Substitutions in a minibinder against RNA 2',3'-cyclic phosphodiesterase

The target was RNA 2',3'-cyclic phosphodiesterase from Bacillus subtilis: MPDIRPHYFIGVPIPEGIANPIYQAAKNEPILTFQKWVHPLDYHITLIFLGAADETQIKKLEGSLAEIASEIDPFSIKFGKIDVFGDRRKPRVLHLEPKKNKTLDRLREHTKQAVLQAGFQVEKRPYHPHMTLARKWTGEDGFPAHVPFESGEVSMMAERFSLFQIHLNQSPKYEEIFKFQLS

The starting minibinder was: MEEEVERVLEEYKDFTDISPPMRRAYRNLKTLFRLFEEYEDHGGGRYLLRALKEAFEIFLEFERERRQ

In silico complex, binder last:
């Protein structure tokens, strides 16, 4: 019997006014055949995954993350086209990827330093921001070369980032424990 | 490939013919697979998920052999 410790990540939530149209457009597109659809309230862009932690470790981050938020203005994020990760004959993840964004990269880097200074281990791979929409392709043919995505070019204003707790057995599963308004 | 392990998990979704210890292991592994999907989404854990799926296959094969 595993006693699963609470797991956390830091990320940018997607406003409902942006998330809901994306979800409806993707979910209702017949060519996008996936088994597991992310709840739109769970849409986000991860900054840093924290993994298992206790409340004392999480509390150590609150002050430094609030300081980071006070140093970065709200900024625009523009998304590219809908695409997949994994083998295109049977992809694992459907996603939207932010276009190159220096402010997002700076927020990620500041967050990474705060997390390291609080004693967390950080993933060594390069940062690759994305918004996961669905998982596990079920189509008989591979992922199509062209997807008519009704939402067109999508953009949003990032006005906060948050520390989320993960609740594995519910949907939506991400709870904002701390919210950090950009200013 | 995690698709094969996911298929096995689906095949045993309604497990009247799996022993109680194996049902408990399956339930715990489902929770761990969900956790490792979070690691994968957020930047980690893919080969650990493969190893866990392979370990679960071994437990299922053992349980099938015990029933025969």
């Amino acid at each position: 019997m595993p006693d699963i410790r609470p797991h956390y990540f830091i990320g940018v939530p997607i406003p409902e006014g942006i998330a809901n149209p994306i979800y409806q457009a993707a979910k209702n597109e017949p060519i996008l055949t996936f088994q597991k659809w992310v709840h739109p309230l769970d849409y986000h862009i991860t900054l840093i995954f924290l993994g298992a932690a206790d409340e004392t470790q999480i509390k150590k981050l609150e002050g430094s993350l609030a300081e980071i938020a006070s140093e970065i203005d709200p900024f625009s994020i523009k998304f590219g086209k809908i695409d997949v990760f994994g083998d295109r004959r049977k992809p694992r993840v459907l996603h939207l990827e932010p276009k190159k964004n220096k402010t997002l990269d700076r927020l990620r880097e500041h967050t990474k330093q705060a997390v390291l200074q609080a004693g967390f281990q950080v993933e060594k791979r390069p940062y690759h921001p994305h918004m996961t929409l669905a998982r596990k392709w079920t189509g008989e043919d591979g992922f199509p070369a062209h997807v008519p995505f009704e939402s067109g070019e999508v953009s949003m204003m990032a006005e906060r980032f948050s520390l989320f707790q993960i609740h594995l057995n519910q949907s939506p599963k991400y709870e904002e424990i701390f919210k950090f308004q950009l200013s | 490939m995690e698709e094969e392990v996911e298929r096995v998990l689906e095949e045993y979704k309604d497990f009247t013919d799996i022993s109680p210890p194996m049902r408990r292991a399956y339930r715990n592994l489902k929770t761990l697979f969900r956790l490792f999907e979070e690691y994968e989404d957020h930047g980690g854990g893919r080969y650990l998920l493969r190893a866990l799926k392979e370990a679960f296959e071994i437990f299922l094969e053992f349980e099938r052999e015990r029933r025969q």

All structures and binding outcomes here were computed, not measured.

1. Incorporating E40Y+G43Y was not predicted to alter affinity. Both substitutions put aromatic rings into the binder's loop between helices 2 and 3, replacing an acid and a flexible glycine. Neither the starting design nor this candidate could be placed reliably on the target, so the start remained the incumbent.

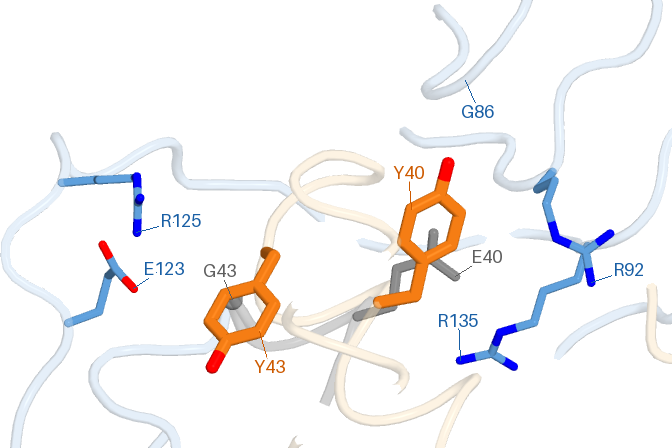
E40Y+G43Y near target R92, E123 and R125, with old side chains in gray, new ones in orange and target residues in blue. These views use one predicted model apiece and draw its polar contacts as dashes; only those that persist from model to model count as bonds in the text.

2. For R34Q+E38M, the predicted effect on binding was null. Two charged side chains on binder helix 2 became neutral, one polar and one hydrophobic. The binder still had no dependable placement, and the pair was dropped.

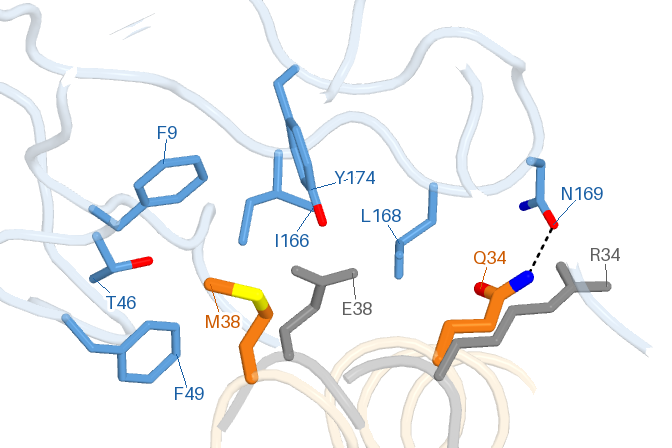
R34Q+E38M, shown with target F9, I166, L168 and Y174.

3. Following H42S+R46V, the modelled complex was just as poor as before. A small serine entered the binder's loop and a branched valine replaced an arginine on helix 3. No credible interface emerged, and the start stayed the incumbent.

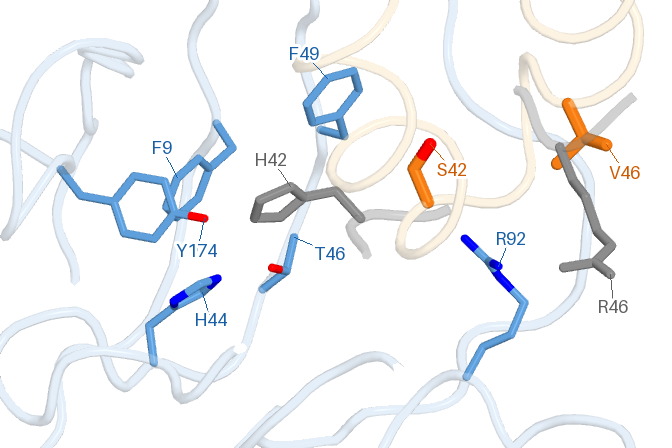
H42S+R46V, shown with target H44, T46 and F49.

4. The call for H42S+Y47Q was that predicted binding went up sharply. The binder now had a well-defined placement, with its loop residue S42 against target T46 and its helix 3 residue Q47 against target F49. Trading two rings for smaller polar side chains may have let it approach the target's strands. H42S had brought no gain alongside R46V, but neither substitution was tested alone, so the credit belonged to the pair. This candidate became the incumbent.

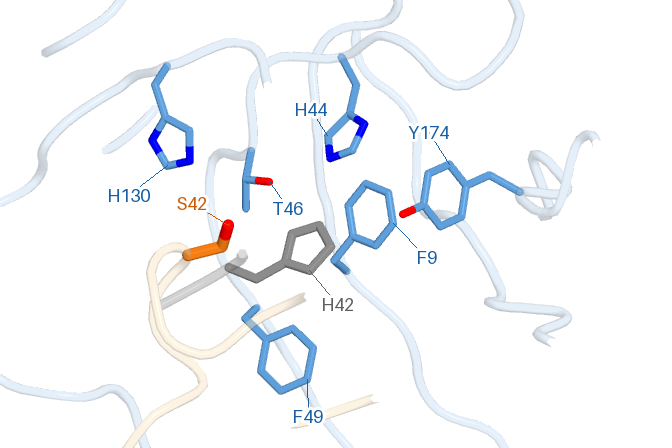
H42S, shown with target H44, T46, F49 and H130.

5. As for D41Q+Q47D, this binder was predicted to hold the target far more loosely. In the incumbent, loop residue D41 lay against target F85 and formed a salt bridge with target R92, while binder Q47 rested on target F49. Glutamine removed the charge needed for that bridge, and aspartate put a charge beside an aromatic surface, where shedding water is costly. Either could explain why the binder lost its defined placement, and neither was kept.

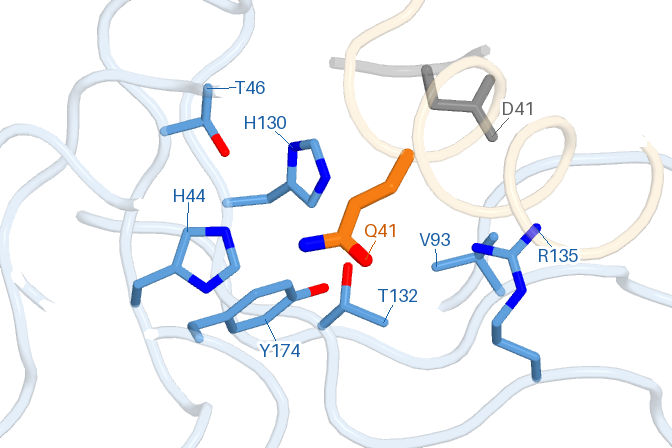
D41Q, shown with target V93, H130 and R135.

6. Incorporating N28M+G44S was predicted to reduce affinity greatly. On binder helix 2, N28 had hydrogen-bonded to the backbone of target P2 and touched target I4; methionine touched both but lost the bond. On binder helix 3, G44 had only grazed target F49 and E123, whereas serine leaned on F49 and made a backbone hydrogen bond to E123.

The binder shifted, gaining contacts that included a salt bridge from its E2 to target R92. However, its T31 and L32 left target I4, and its R34 lost a hydrogen bond to target L168. The new contacts apparently did not repay that disturbance, and the incumbent stood.

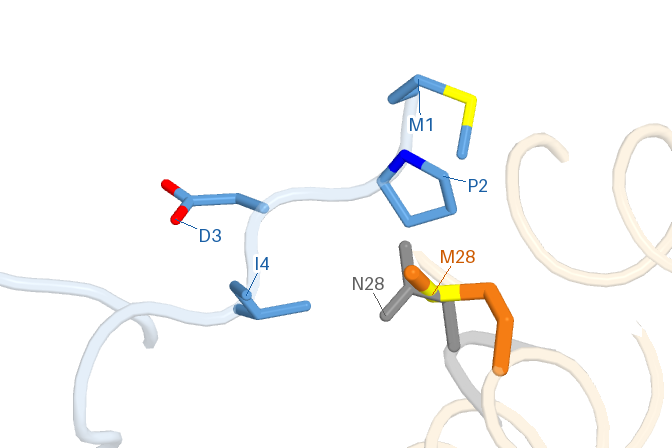
N28M beside target M1, P2, D3 and I4.

7. For R34L+D41Y, the computed effect on binding was unfavorable. Binder L34 still touched target L168 and removed a positive charge near target K173, but lacked arginine's hydrogen bond to the L168 backbone. Binder Y41 lay against target F85 and V93 and bonded to the backbone of target G86, at the price of the salt bridge to target R92. Elsewhere, binder Y39 lost its hold on target Y174, and binder E37 its bridge to target K136. These losses may have outweighed the gains, and the pair was discarded.

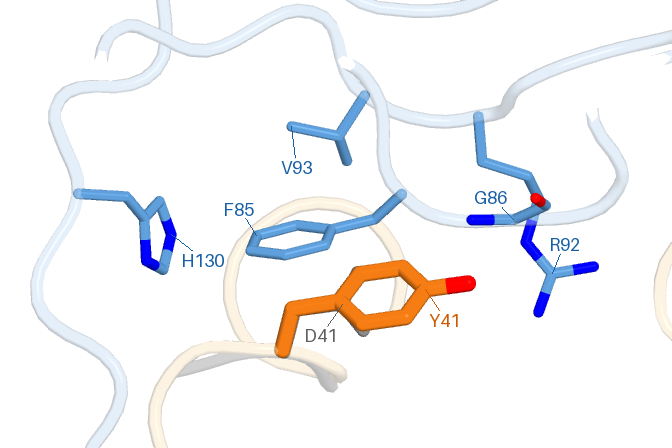
D41Y among target F85, G86, R92 and V93.

8. Following P21L+G43N, the modelled complex was far less stable. Binder P21, on helix 2, had made no lasting contact, and loop residue G43 had only brushed target F49 and E123, yet the candidate could not be placed reliably. Contacts did not explain this. Proline and glycine both have unusual backbone preferences, so the binder's own shape may have suffered. The incumbent was retained.

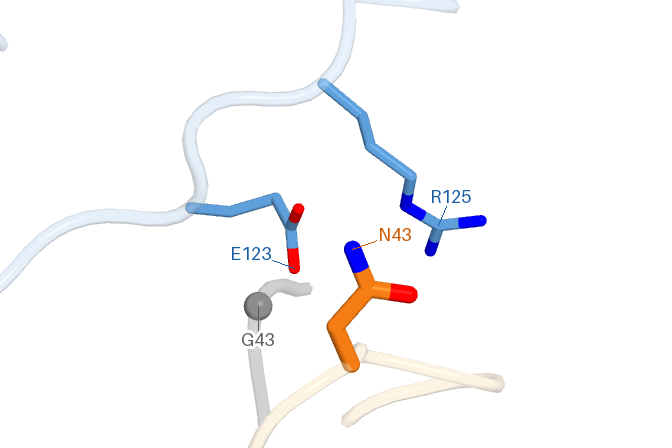
G43N near target E123 and R125, with the old binder overlaid on the new pose.

9. The call for R24Y+R27H was that predicted binding fell steeply. On binder helix 2, R24 had skimmed target M1 and D3, and R27 had no regular partner. With both replaced, no convincing complex formed. Losing positive charge near the acidic target D3 was a possible cause, but such sparse contacts left the reason open. Both arginines stayed.

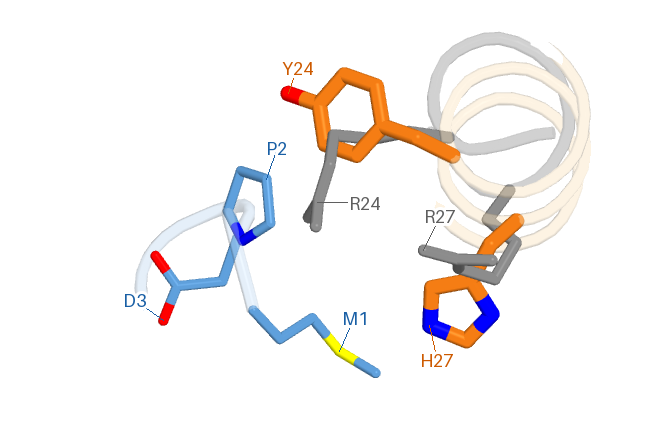
R24Y+R27H, shown with target M1, P2 and D3.

10. As for R34E+F36Y, this binder was expected to hold the target more loosely. Binder R34 had rested on target L168 and bonded to its backbone, while the shorter glutamate scarcely reached it. Binder position 36, also on helix 2, had no consistent target partner with either ring. Binder E38 gained a hydrogen bond to target Y174, but binder Q47 left target F49 and binder R46 approached the similarly charged target R125. The cost could not be assigned to either substitution, and the incumbent held.

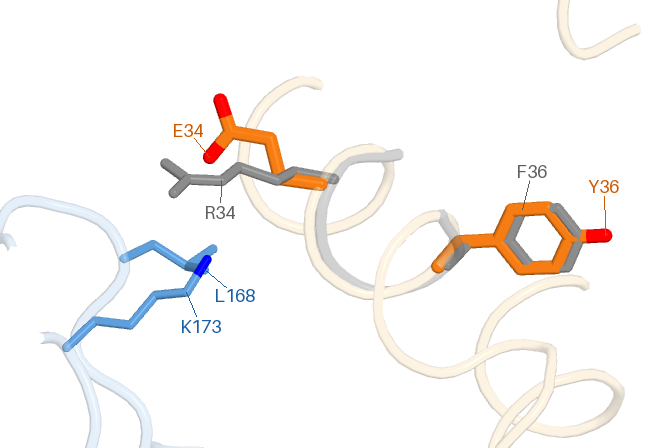
R34E+F36Y, shown with target L168 and K173.

11. Incorporating L35T+S42Y was predicted to reduce affinity severely. Binder L35, on helix 2, had nestled against target H7, I166 and L168, a largely hydrophobic patch that a smaller, polar threonine would cover poorly. Tyrosine put a ring back where binder S42 had fitted against target T46. The defined placement vanished, perhaps through underfilling one site, crowding the other, or both. The candidate was set aside.

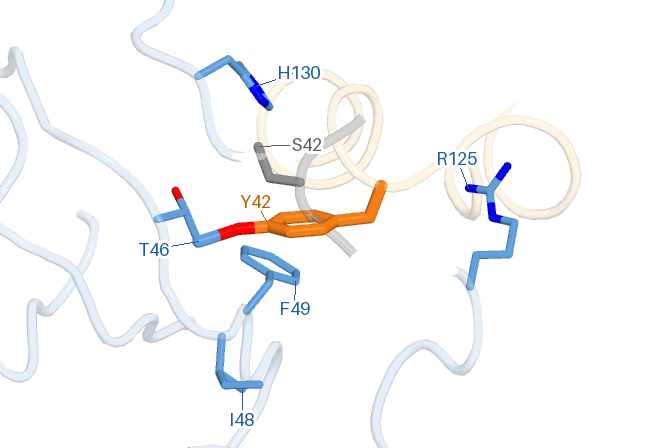
S42Y, shown with target T46, I48, F49 and H130.

12. For E38W+G43H, the predicted effect on binding was strongly unfavorable. Binder E38 had formed a salt bridge with target K173 and met target R135 through both packing and a backbone hydrogen bond. Tryptophan offered bulk without the charge, and histidine added more bulk in the loop. The binder lost its clear placement, as in the earlier candidate carrying G43N, though neither isolated the glycine's role. Nothing was carried forward.

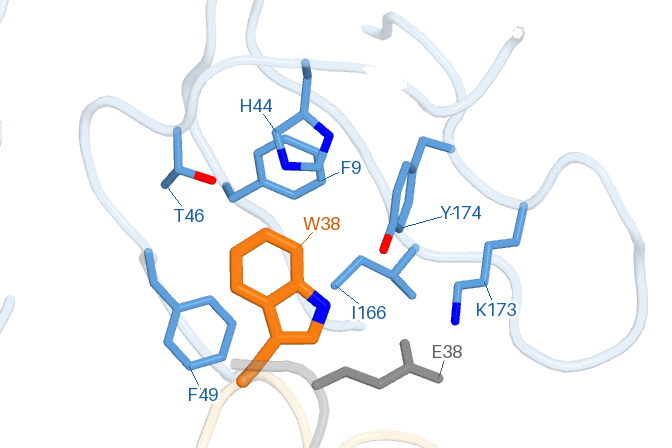
E38W, shown with target F9, I166, K173 and Y174.

13. Following Y39F+G45E, the modelled complex was more stable. On binder helix 2, F39 kept tyrosine's contacts with target F9, F49, I166 and Y174, giving up only the hydrogen bond to Y174, which binder E38 now supplied. On binder helix 3, E45 kept the backbone hydrogen bond to target E123 and added a salt bridge with target R125, although binder Q47 slipped off target F49. A plain ring in a hydrophobic pocket and an acid beside an arginine were both plausible sources of the gain. The pair entered the incumbent.

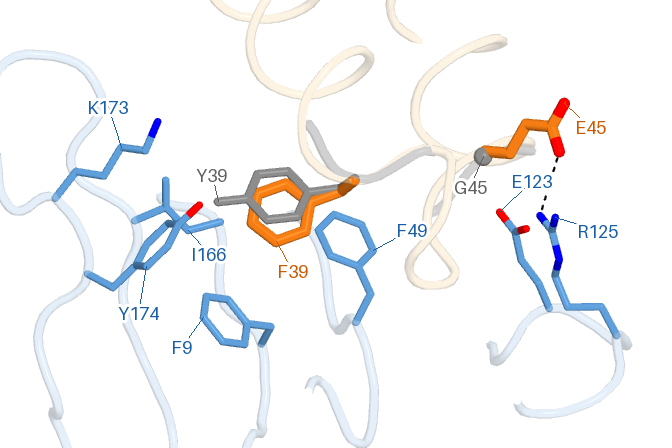
Y39F+G45E among target F9, F49, E123, R125, I166 and Y174.

14. The call for R34E+E40R was that predicted binding went up. Binder position 34 lost its hydrogen bond to the backbone of target L168 and nearly all contact with that residue. In the loop, binder E40 had formed a salt bridge with target R92, whereas R40 lay against it despite their shared charge.

Arginines can stack their flat ends, but these contacts did not readily explain the gain. R34E had also appeared in a losing candidate, with another partner and background, so its own contribution stayed unclear. Both substitutions joined the incumbent.

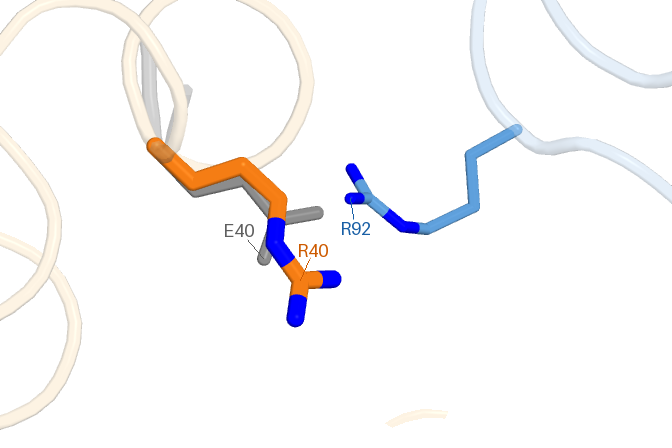
E40R beside target R92.

15. As for L35Q+G44E, this binder was predicted to hold the target far more loosely. Glutamine put a polar amide where binder L35 had covered target H7, I166 and L168. Glutamate added size and negative charge where binder G44 had sat close to target F49 and the acidic E123. No reliable placement survived, and the incumbent stayed. Each position had now featured in two large losses, suggesting, without proving, a need for leucine at 35 and glycine at 44.

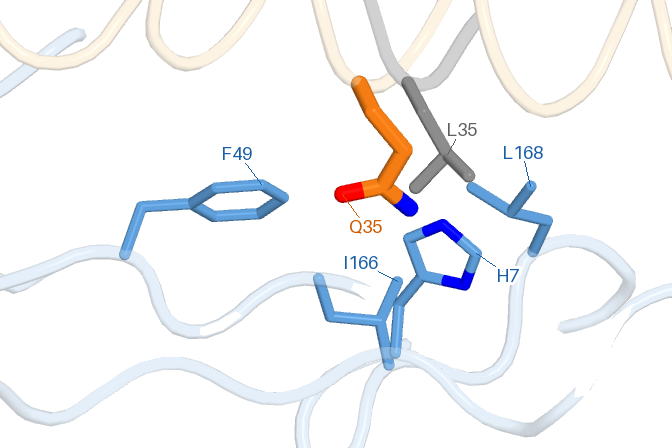
L35Q, shown with target H7, I166 and L168.

16. Incorporating T31V+Q47K was predicted to reduce affinity slightly. On binder helix 2, V31 kept threonine's contact with target I4 and also reached target L168, as did binder E34. Binder Q47, which by now hydrogen-bonded to the backbone of target A52, gave way to a lysine that bonded to the backbone of target L50 and made a backbone hydrogen bond with target E123. The added contacts offered no clear reason for the small decline, and the incumbent was kept.

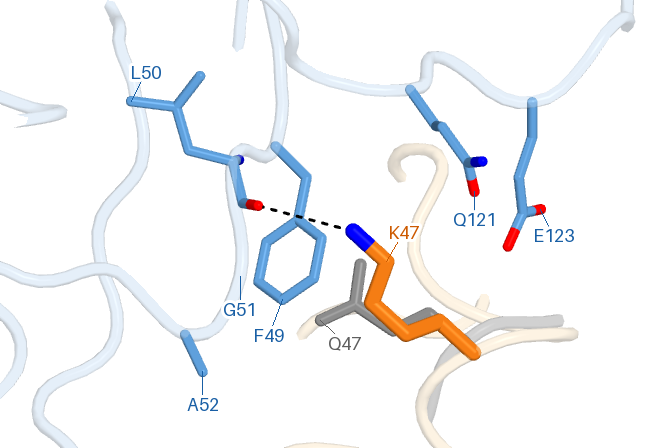
Q47K among target F49, L50, A52 and E123.

17. For E6W+F39S, the computed effect on binding was heavily unfavorable. On binder helix 1, E6 had formed a salt bridge with target K136, and tryptophan found no lasting partner. Serine gave up binder F39's contacts with target F9, F49, I166 and Y174, merely grazing target R125. The binder moved, with its R24 and R27 meeting target N169 while its N28 released target P2 and I4. Removing the ring from its pocket seemed the likelier cause, though the substitutions were not separated. Both were rejected.

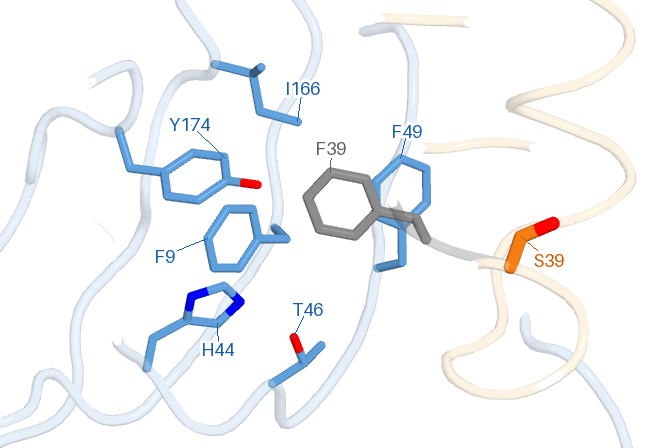
F39S, shown with target F9, F49, I166 and Y174.

18. Following R24K+L48H, the modelled complex was much less stable. In the incumbent, R24 lay along target M1 and bonded to its backbone; lysine instead formed a salt bridge with target D3. On binder helix 3, H48 kept leucine's contact with target F49 and added a hydrogen bond to target H7. Despite these and other gains, binder N28 lost its bond to target P2, binder L35 left target I166, and binder R46 stopped resting on target E123. The new polar pairings may have come at the expense of the surrounding fit, and the incumbent remained.

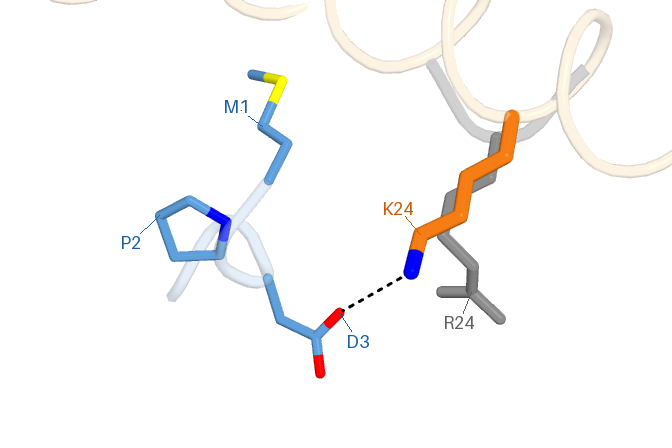
R24K beside target M1, P2 and D3.

19. The call for F39Y+E45G was that predicted binding went down. This pair reversed candidate 13. Binder Y39 regained its hydrogen bond to target Y174 while binder E38 lost its own, and binder G45 kept the backbone bond to target E123 but could not form the salt bridge with target R125. Binder R24 also lost its bond to target M1. The result supported F39 and E45 as a pair in a second background, and both were retained.

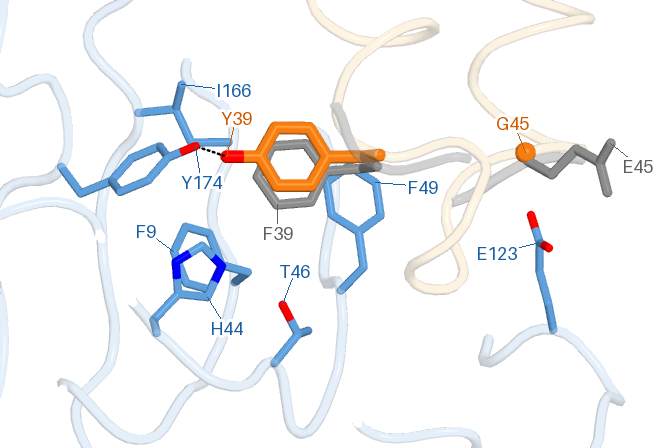
F39Y+E45G, shown with target F9, F49, E123, I166 and Y174.

The best design overall was candidate 14, which carried R34E+Y39F+E40R+H42S+G45E+Y47Q. It ranked far above the start and had a confidently predicted interface.

Its sequence was: MEEEVERVLEEYKDFTDISPPMRRAYRNLKTLFELFEEFRDSGGERQLLRALKEAFEIFLEFERERRQ

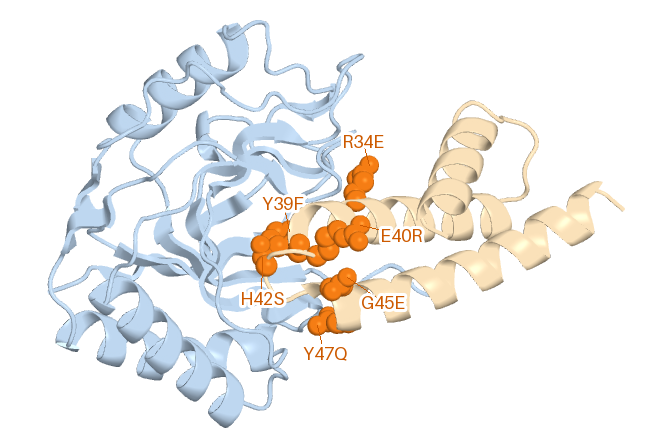
The whole final complex, with the target in pale blue, the binder in pale orange and side chains that differ from the start as orange spheres.

Taken together, the predictions favored a hydrophobic center on the binder: F39 against target F9, F49, I166 and Y174, L35 against target H7, I166 and L168, and L48 against target F49. Around it they favored acids facing the target's basic residues, pairing binder E6, E37, E38, D41 and E45 with target K136, K36, K173, R92 and R125, respectively. Binder R40 beside target R92, adopted together with E34, was the unexplained exception. The preferred binder also had a small serine at 42 and a neutral glutamine at 47, while its R24 and N28 hydrogen-bonded to the backbone of the target's N-terminus.

Because substitutions always came in pairs, the warnings for single positions remained inferences. The predictions argued against polar residues in the binder's hydrophobic center, a ring at 42, side chains on glycines 43 and 44, and loss of the acids at 38 and 41. They also tended to disfavor new contacts that came with a shift of the binder or broke its hold on the target's N-terminus.